# Minibinder edits against an HK97 gp10 family phage protein

The target was an HK97 gp10 family phage protein, or possibly one domain of it. Its binding site comprised an exposed strand edge with neighboring loops and helices, and the binder was a 66-residue miniprotein.

Target sequence: MSKEKQLEIIGDELDSLMQRVTANHIRAGQKASGRTLQSIRKQISDAGGVLLGRAYFGVLETGRKPGPVPGGFRFVILKWMKDKGISASPIPYVREPSARWKPKYTPQERGDLSLAGAIAYRIRKEGTSLYRNGGRDDIYSNEIPRTVENILDRIMTVFAKDVESININSINEEGSD

Starting binder: SLKEFLEEKGFEVLEYNRGGLAFAELVTEHGYIFRVLLLDDPELAKEFVEEVLEEFNEEVKEDEAQ

Predicted starting complex, target first:
Amino acid sequence: MSKEKQLEIIGDELDSLMQRVTANHIRAGQKASGRTLQSIRKQISDAGGVLLGRAYFGVLETGRKPGPVPGGFRFVILKWMKDKGISASPIPYVREPSARWKPKYTPQERGDLSLAGAIAYRIRKEGTSLYRNGGRDDIYSNEIPRTVENILDRIMTVFAKDVESININSINEEGSD
Amino acid sequence: SLKEFLEEKGFEVLEYNRGGLAFAELVTEHGYIFRVLLLDDPELAKEFVEEVLEEFNEEVKEDEAQ
Repeated sequence: MSKEKQLEIIGDELDSLMQRVTANHIRAGQKASGRTLQSIRKQISDAGGVLLGRAYFGVLETGRKPGPVPGGFRFVILKWMKDKGISASPIPYVREPSARWKPKYTPQERGDLSLAGAIAYRIRKEGTSLYRNGGRDDIYSNEIPRTVENILDRIMTVFAKDVESININSINEEGSD
Repeated sequence: SLKEFLEEKGFEVLEYNRGGLAFAELVTEHGYIFRVLLLDDPELAKEFVEEVLEEFNEEVKEDEAQ
């Protein structure tokens, strides 16, 4: 099977995935942030494809099993908190800012990041509330594995046709072994 | 190996060498997720992944500057 055919299959299926996720989100009545919709994109090269999107499309809407979380997960939660209007109490600094020490975060940001970290930790240990309460069928989470299986099935189907063509030629040539 | 490369970059490898493909995911600290589907050409795949991550890092820098 040619590399060009494999890349065509990957491209087609990623395009279909992007359309289905967008449609599912709209059908569910969920207002996507403008950045999330604008940042869903596909890139194709001779090496394969990539789909870039915002992480909270899947994890925070569908529930997550207990287990390791990727680096930076607390910032995904922080974005979710902002979108939901959730904030924590500010955490004041013990030491006053000065020319030699200028903290990266305001007391409010400290509080929010601390809460996001606690939520991330609980998700790692116990899973999300949605997961623990049974979850719902995830239009987004199911779409990714389905797309991967579709790509694999289409690639394997092309391989099977190629093998059948070879077998036909071998039969006609009276090859035996 | 491509799997070791992806894991070193922080990807979680979900499928490897199935149908000639590698499938992996990376969630960034800025709340984005990369999903890569890579053909069995490790040198091109590594170059592609590095290029995509580099482009993304430049976009994040531009966003943070605003």

All structures and binding changes came from computational modelling of the interface, and none was measured. Each mutant was built on and compared with the reference, meaning the best design up to that point. Edited positions always belong to the binder.

## p.Leu44Ala

Leu44, in the binder's second helix, only grazed target Lys3, Asp46 and Ala47. The prediction marked the edit as probably neutral, and the reference stood. Alanine still brushed Ala47, and leucine apparently had little packing to lose.

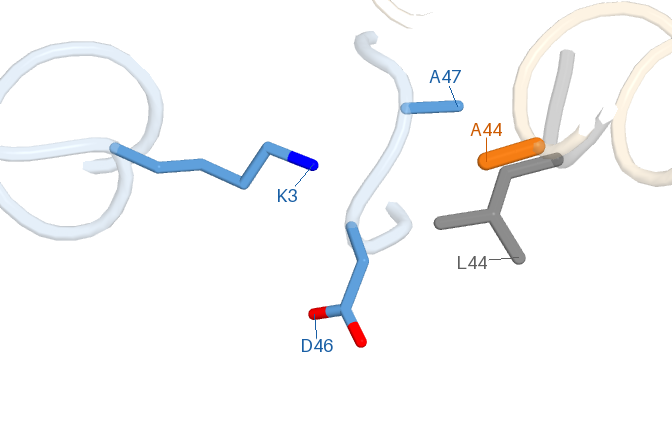
p.Leu44Ala beside target Lys3, Asp46 and Ala47, with the old side chain gray, the new one orange and target residues blue. Dashes in these pictures mark polar contacts in a single prediction; the discussion ignores those that don't recur across predictions.

## p.Phe34Lys/p.Leu39Pro

Phe34, in the binder's third strand, lay against target Leu52. Loop residue Leu39 packed against target Lys3, Gln6, Leu7 and Ala47, with a backbone hydrogen bond to Ala47. The predicted binding call was a large loss, and both edits were dropped. The mutant could not be placed with confidence. Lysine adds charge and proline removes a backbone hydrogen-bond donor, so either could have contributed.

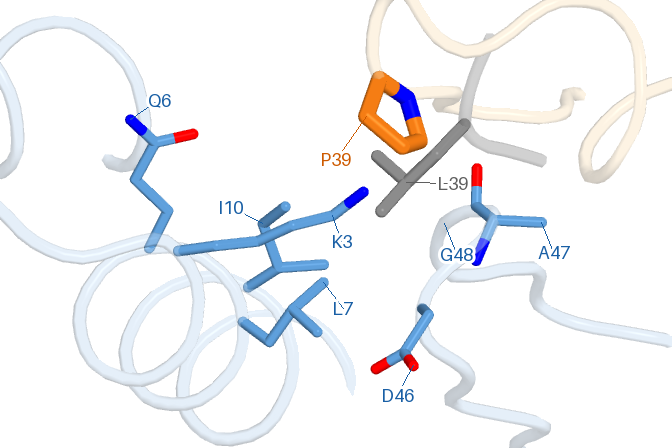
p.Leu39Pro with target Lys3, Gln6, Leu7 and Ala47.

## p.Glu29Lys/p.Leu37Phe

Loop residue Glu29 rested on target Phe75, while Leu37 in the third strand made a backbone hydrogen bond to target Gly49. Computationally, the mutant bound favorably compared with the reference and replaced it. Lys29 had no lasting target contact. Phe37 kept the bond and reached target Ile10, Leu14, Val148 and Ile151. Filling this hydrophobic patch plausibly helped, although neither edit was tested alone.

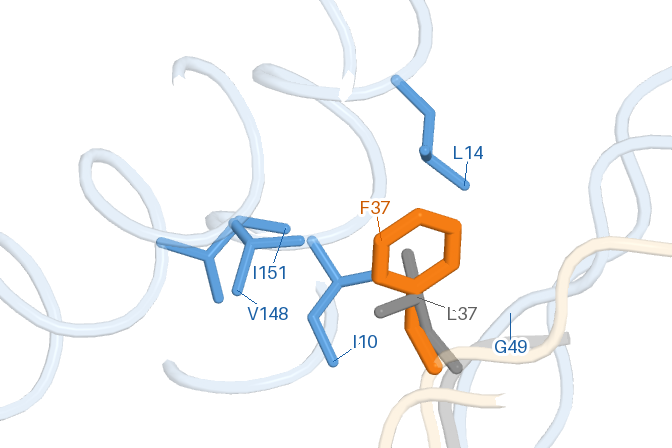
p.Leu37Phe with target Ile10, Leu14, Gly49, Val148 and Ile151.

## p.Phe34Lys

Phe34 now covered target Val50 and Leu52. In predicted binding, the advantage went to the reference, which was kept. Lysine only skimmed target Val50 and Leu51, and binder Ile33 lost its backbone bond to target Gly53. A flexible, charged side chain was probably a poor cover for this nonpolar surface.

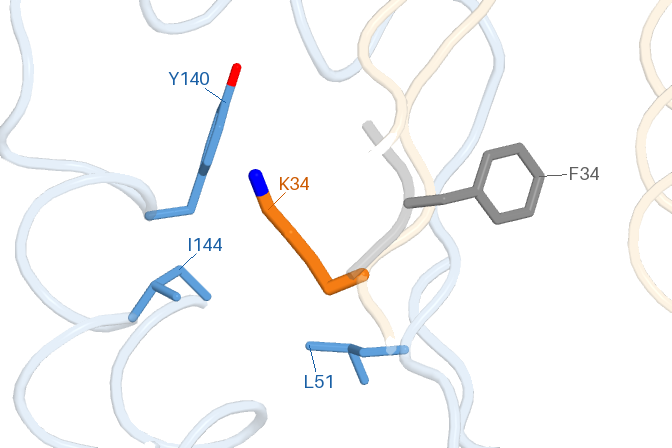
p.Phe34Lys near target Leu51, Tyr140 and Ile144, with the old binder overlaid on the new pose.

## p.Ile33Val/p.Val52Ala

Ile33, in the third strand, packed against target Gly53 and Ala55 and bonded to the Gly53 backbone. Val52, in the second helix, sat on target Val50. Judged against the reference, the mutant's modelled hold was much looser, and it was discarded. Val33 kept the bond and the Ala55 contact, while Ala52 hardly reached target Gln43 and Val50. Trimming two side chains probably thinned the packing, though their shares could not be separated.

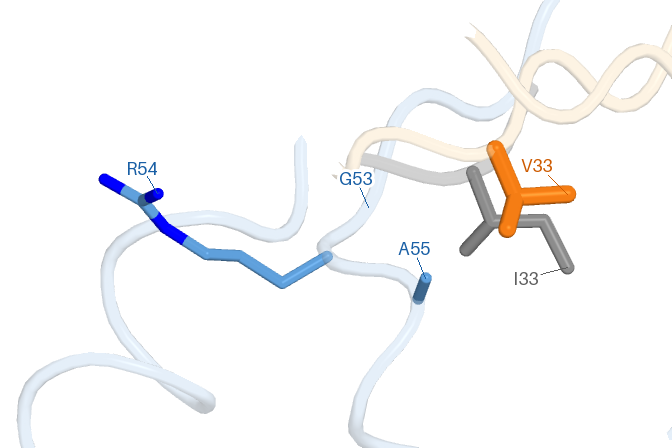
p.Ile33Val with target Gly53, Arg54 and Ala55.

## p.Gly31Trp

Gly31, at the start of the third strand, formed a backbone hydrogen bond with target Ala55. On a quick computational pass, the edit seemed to help binding, and the mutant became the reference.

Tryptophan itself scarcely met target Gly53, but the binder moved, and its His30 took over the Ala55 bond. The strand pairing slipped by one residue, with binder Tyr32, Phe34 and Val36 now bonding to target Gly53, Leu51 and Gly49. Because side chains alternate faces along a strand, this gave them new surroundings. The gain probably came from that rearrangement.

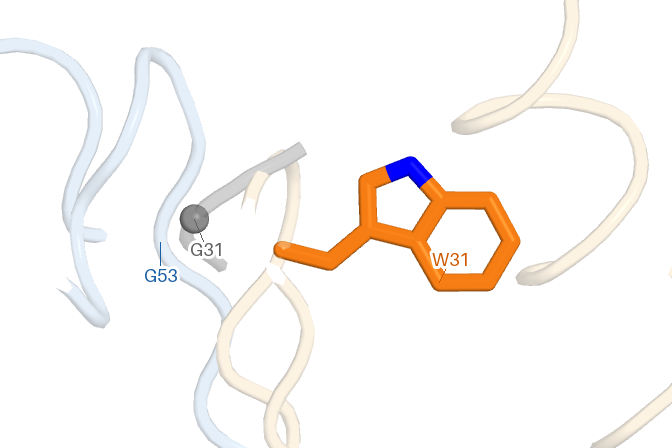
p.Gly31Trp near target Gly53, with the old binder overlaid on the new pose.

## p.Phe34Val/p.Ala45Met

In the shifted pose, Phe34 nestled among target Leu14, Leu17, Ile144 and Val148. Ala45, in the second helix, lightly touched target Ala47. The prediction marked the mutant as a far worse binder, and neither edit was kept. Val34 retained the Leu51 backbone bond but packed only against Ile144. Met45 settled on Ala47 as binder Leu44 lost its packing there. An underfilled pocket was a likely cause, but the helix edit may also have mattered.

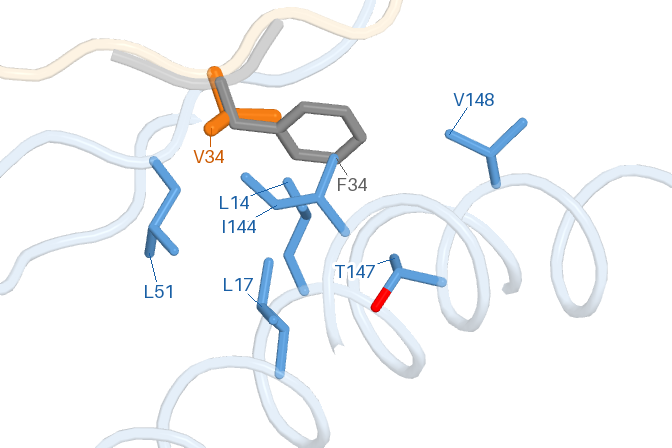
p.Phe34Val with target Leu14, Leu17, Ile144 and Val148.

## p.Val36Trp

Val36, in the third strand, touched target Ile10 and bonded to the Gly49 backbone. The computed binding call was a loss, so the reference stayed. The binder moved again, leaving Trp36 on target Val50. Binder Phe37 regained the Gly49 bond, while Phe34 left target Leu14 and Leu17. Tryptophan was probably too bulky for valine's place and pushed the strand toward its earlier pairing.

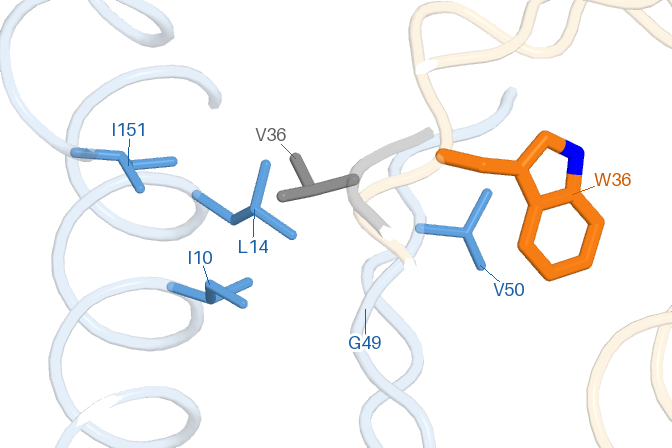
p.Val36Trp with target Ile10, Leu14, Gly49 and Val50.

## p.Phe34Pro

Phe34 both filled the target's hydrophobic pocket and bonded to its Leu51 backbone. Computationally, the mutant bound very unfavorably compared with the reference and was set aside. Proline packed only against Leu51, losing the pocket contacts and the bond. Its short reach and missing backbone NH probably undermined both roles.

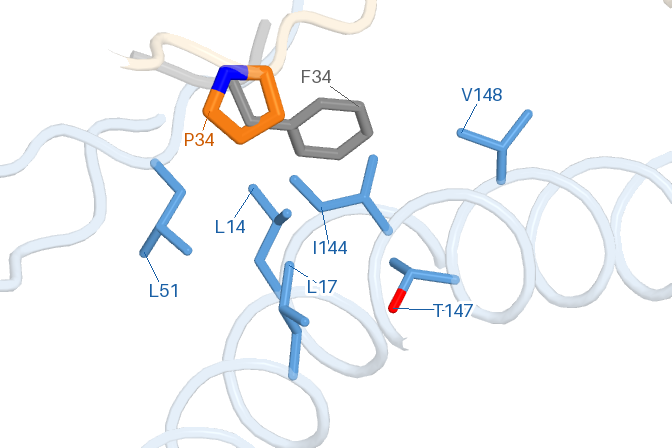
p.Phe34Pro with target Leu14, Leu17, Leu51, Ile144 and Val148.

## p.Tyr32Phe

Tyr32, in the third strand, lay against target Phe57 and Tyr140 and bonded to the Gly53 backbone. In predicted binding, the advantage went to the mutant, which became the reference. Phenylalanine kept these contacts and added target Ile144, while binder Val27 gained packing on Tyr140. Removing the hydroxyl probably let the ring sit more comfortably among nonpolar neighbors.

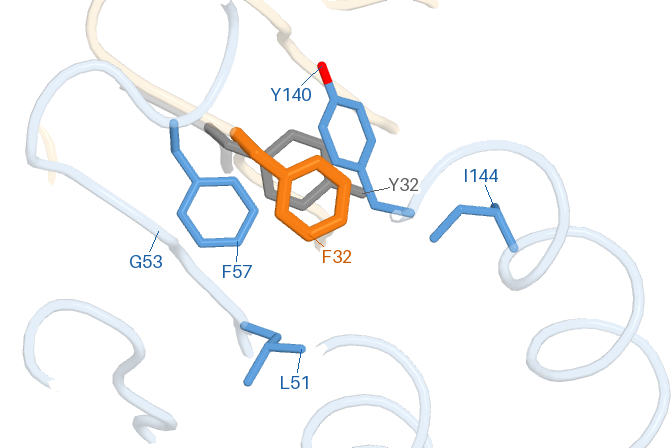
p.Tyr32Phe with target Gly53, Phe57, Tyr140 and Ile144.

## p.Arg35Met

Arg35, in the third strand, rested on target Val50. Judged against the reference, the modelled hold was neither firmer nor looser, and the edit was not adopted. Methionine made the same contact, suggesting that the nonpolar part of either side chain sufficed.

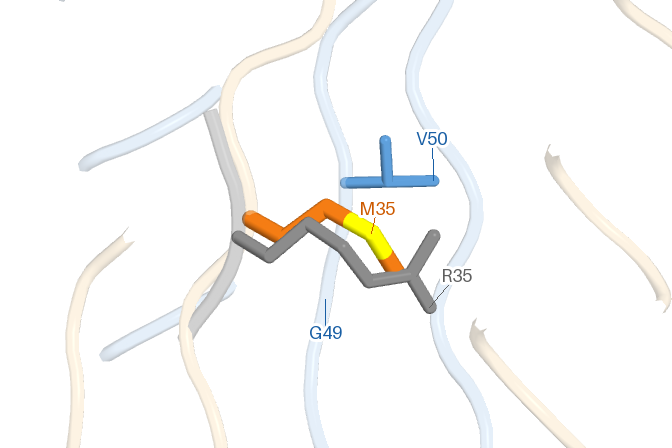
p.Arg35Met with target Gly49 and Val50.

## p.Trp31Gly/p.Arg35Met

Trp31 only brushed target Gly53 and Gly58, and Arg35 still rested on target Val50. On a quick computational pass, the pair seemed to help binding, and both edits entered the reference. Gly31 made only faint contacts and Met35 stayed on Val50, but binder Phe32 gained target Leu51 and Leu52.

Since p.Arg35Met alone had been neutral, the gain pointed to glycine, possibly in combination with methionine. The shifted pairing survived, so tryptophan was apparently no longer needed, and its removal may have let the strand settle.

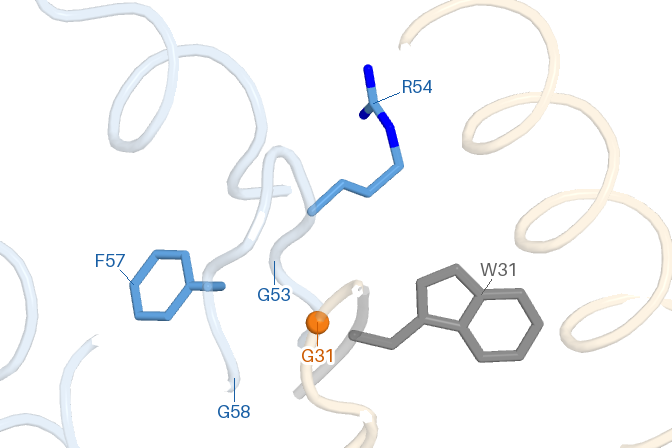
p.Trp31Gly with target Gly53, Arg54, Phe57 and Gly58.

## p.Phe32Glu

Phe32 packed against target Leu51, Leu52, Gly53, Phe57 and Tyr140. The prediction marked the mutant as a far worse binder, and it was dropped. The pose changed, with glutamate lying against target Arg54 and binder Ile33 taking over the Gly53 backbone bond. Burying a charge in the ring's place was probably too costly.

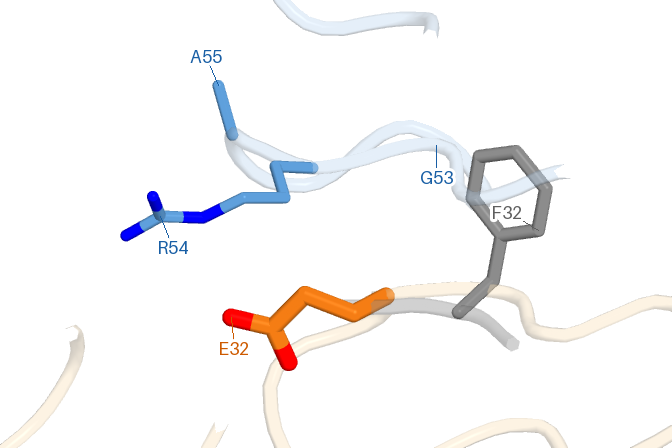
p.Phe32Glu with target Gly53, Arg54 and Ala55, the old binder overlaid on the new pose.

## p.Leu38Met

Leu38, at the end of the third strand, contacted target Lys3, Gln6, Leu7 and Ala47 and bonded to the Ala47 backbone. The predicted binding call was no change, so leucine stayed. Methionine reproduced all these contacts, as might be expected of a similarly sized hydrophobic residue.

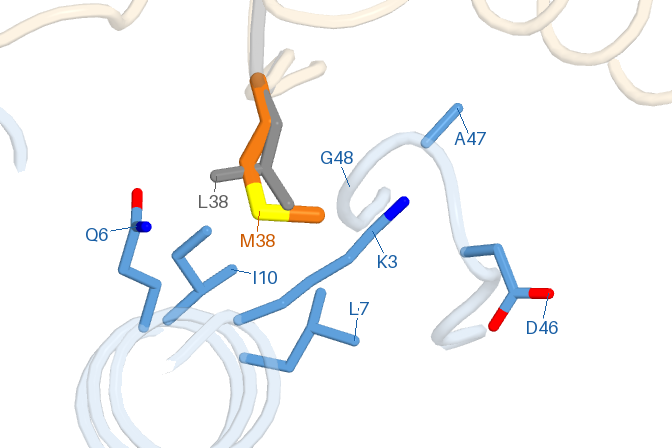
p.Leu38Met with target Lys3, Gln6, Leu7 and Ala47.

## p.Leu44Ala in the shifted pose

Leu44 now packed against target Asp46 and Ala47. Computationally, the mutant bound comparably to the reference, which was retained. Alanine only grazed Ala47, again suggesting that this peripheral packing mattered little.

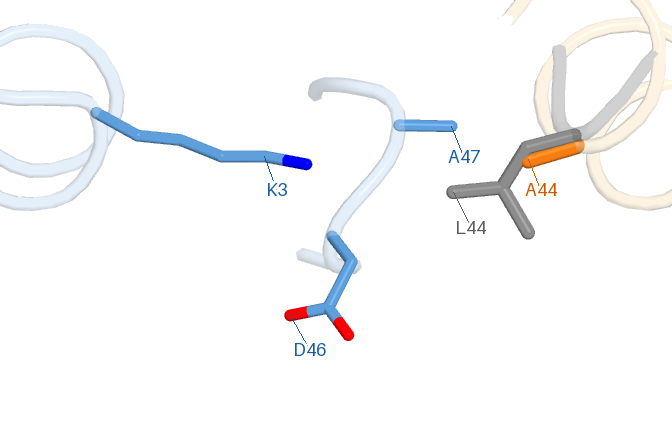
p.Leu44Ala with target Lys3, Asp46 and Ala47.

## p.Phe48Tyr/p.Glu55Asp

In the second helix, Phe48 covered target Gln43, Ser45 and Ala47 through Val50, while Glu55 formed a salt bridge with target Arg41. The predicted comparison was a tie, and neither edit was kept. Tyr48 packed less widely but hydrogen-bonded to the Gln43 backbone, and the shorter Asp55 hardly reached Arg41. The changes may have offset each other, or each may have been minor.

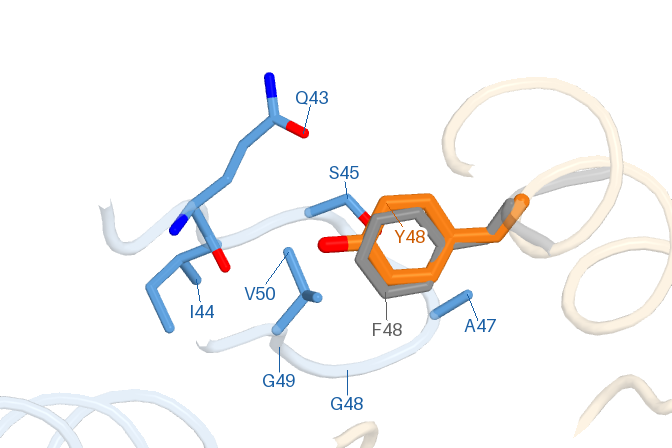
p.Phe48Tyr with target Gln43, Ser45, Ala47, Gly49 and Val50.

## Final design and what the predictions favored

The best design carried p.Glu29Lys/p.Tyr32Phe/p.Arg35Met/p.Leu37Phe. It had a confidently modelled interface and was predicted to bind far better than the start.

Final binder: SLKEFLEEKGFEVLEYNRGGLAFAELVTKHGFIFMVFLLDDPELAKEFVEEVLEEFNEEVKEDEAQ

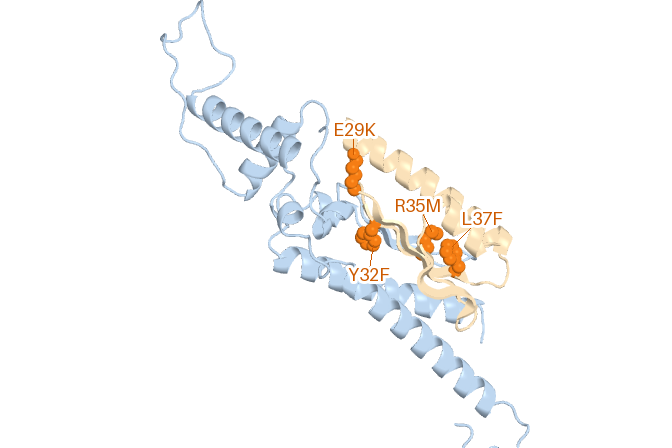
The final complex, with the target pale blue, the binder pale orange and side chains that differ from the start as orange spheres.

The predictions favored a binder strand paired with the target's edge, with binder positions 32, 34, 36 and 38 bonding to target Gly53, Leu51, Gly49 and Ala47. Phenylalanine suited position 32, against target Phe57 and Tyr140, and position 34, in the pocket of target Leu14, Leu17, Ile144 and Val148. Compact valine suited 36, and either leucine or methionine served at 38. Phe37 no longer packed against the target in this pose.

The binder's second helix added nonpolar cover for target Val50 and Leu52 through Phe48, Val52 and Phe56, along with salt bridges to target Arg41 and Arg54. Binder positions 35 and 44 tolerated the edits tried. The predictions argued against charge at 32 or 34, proline at 34, tryptophan at 36, and shrinking the hydrophobic side chains at 33 and 52 together.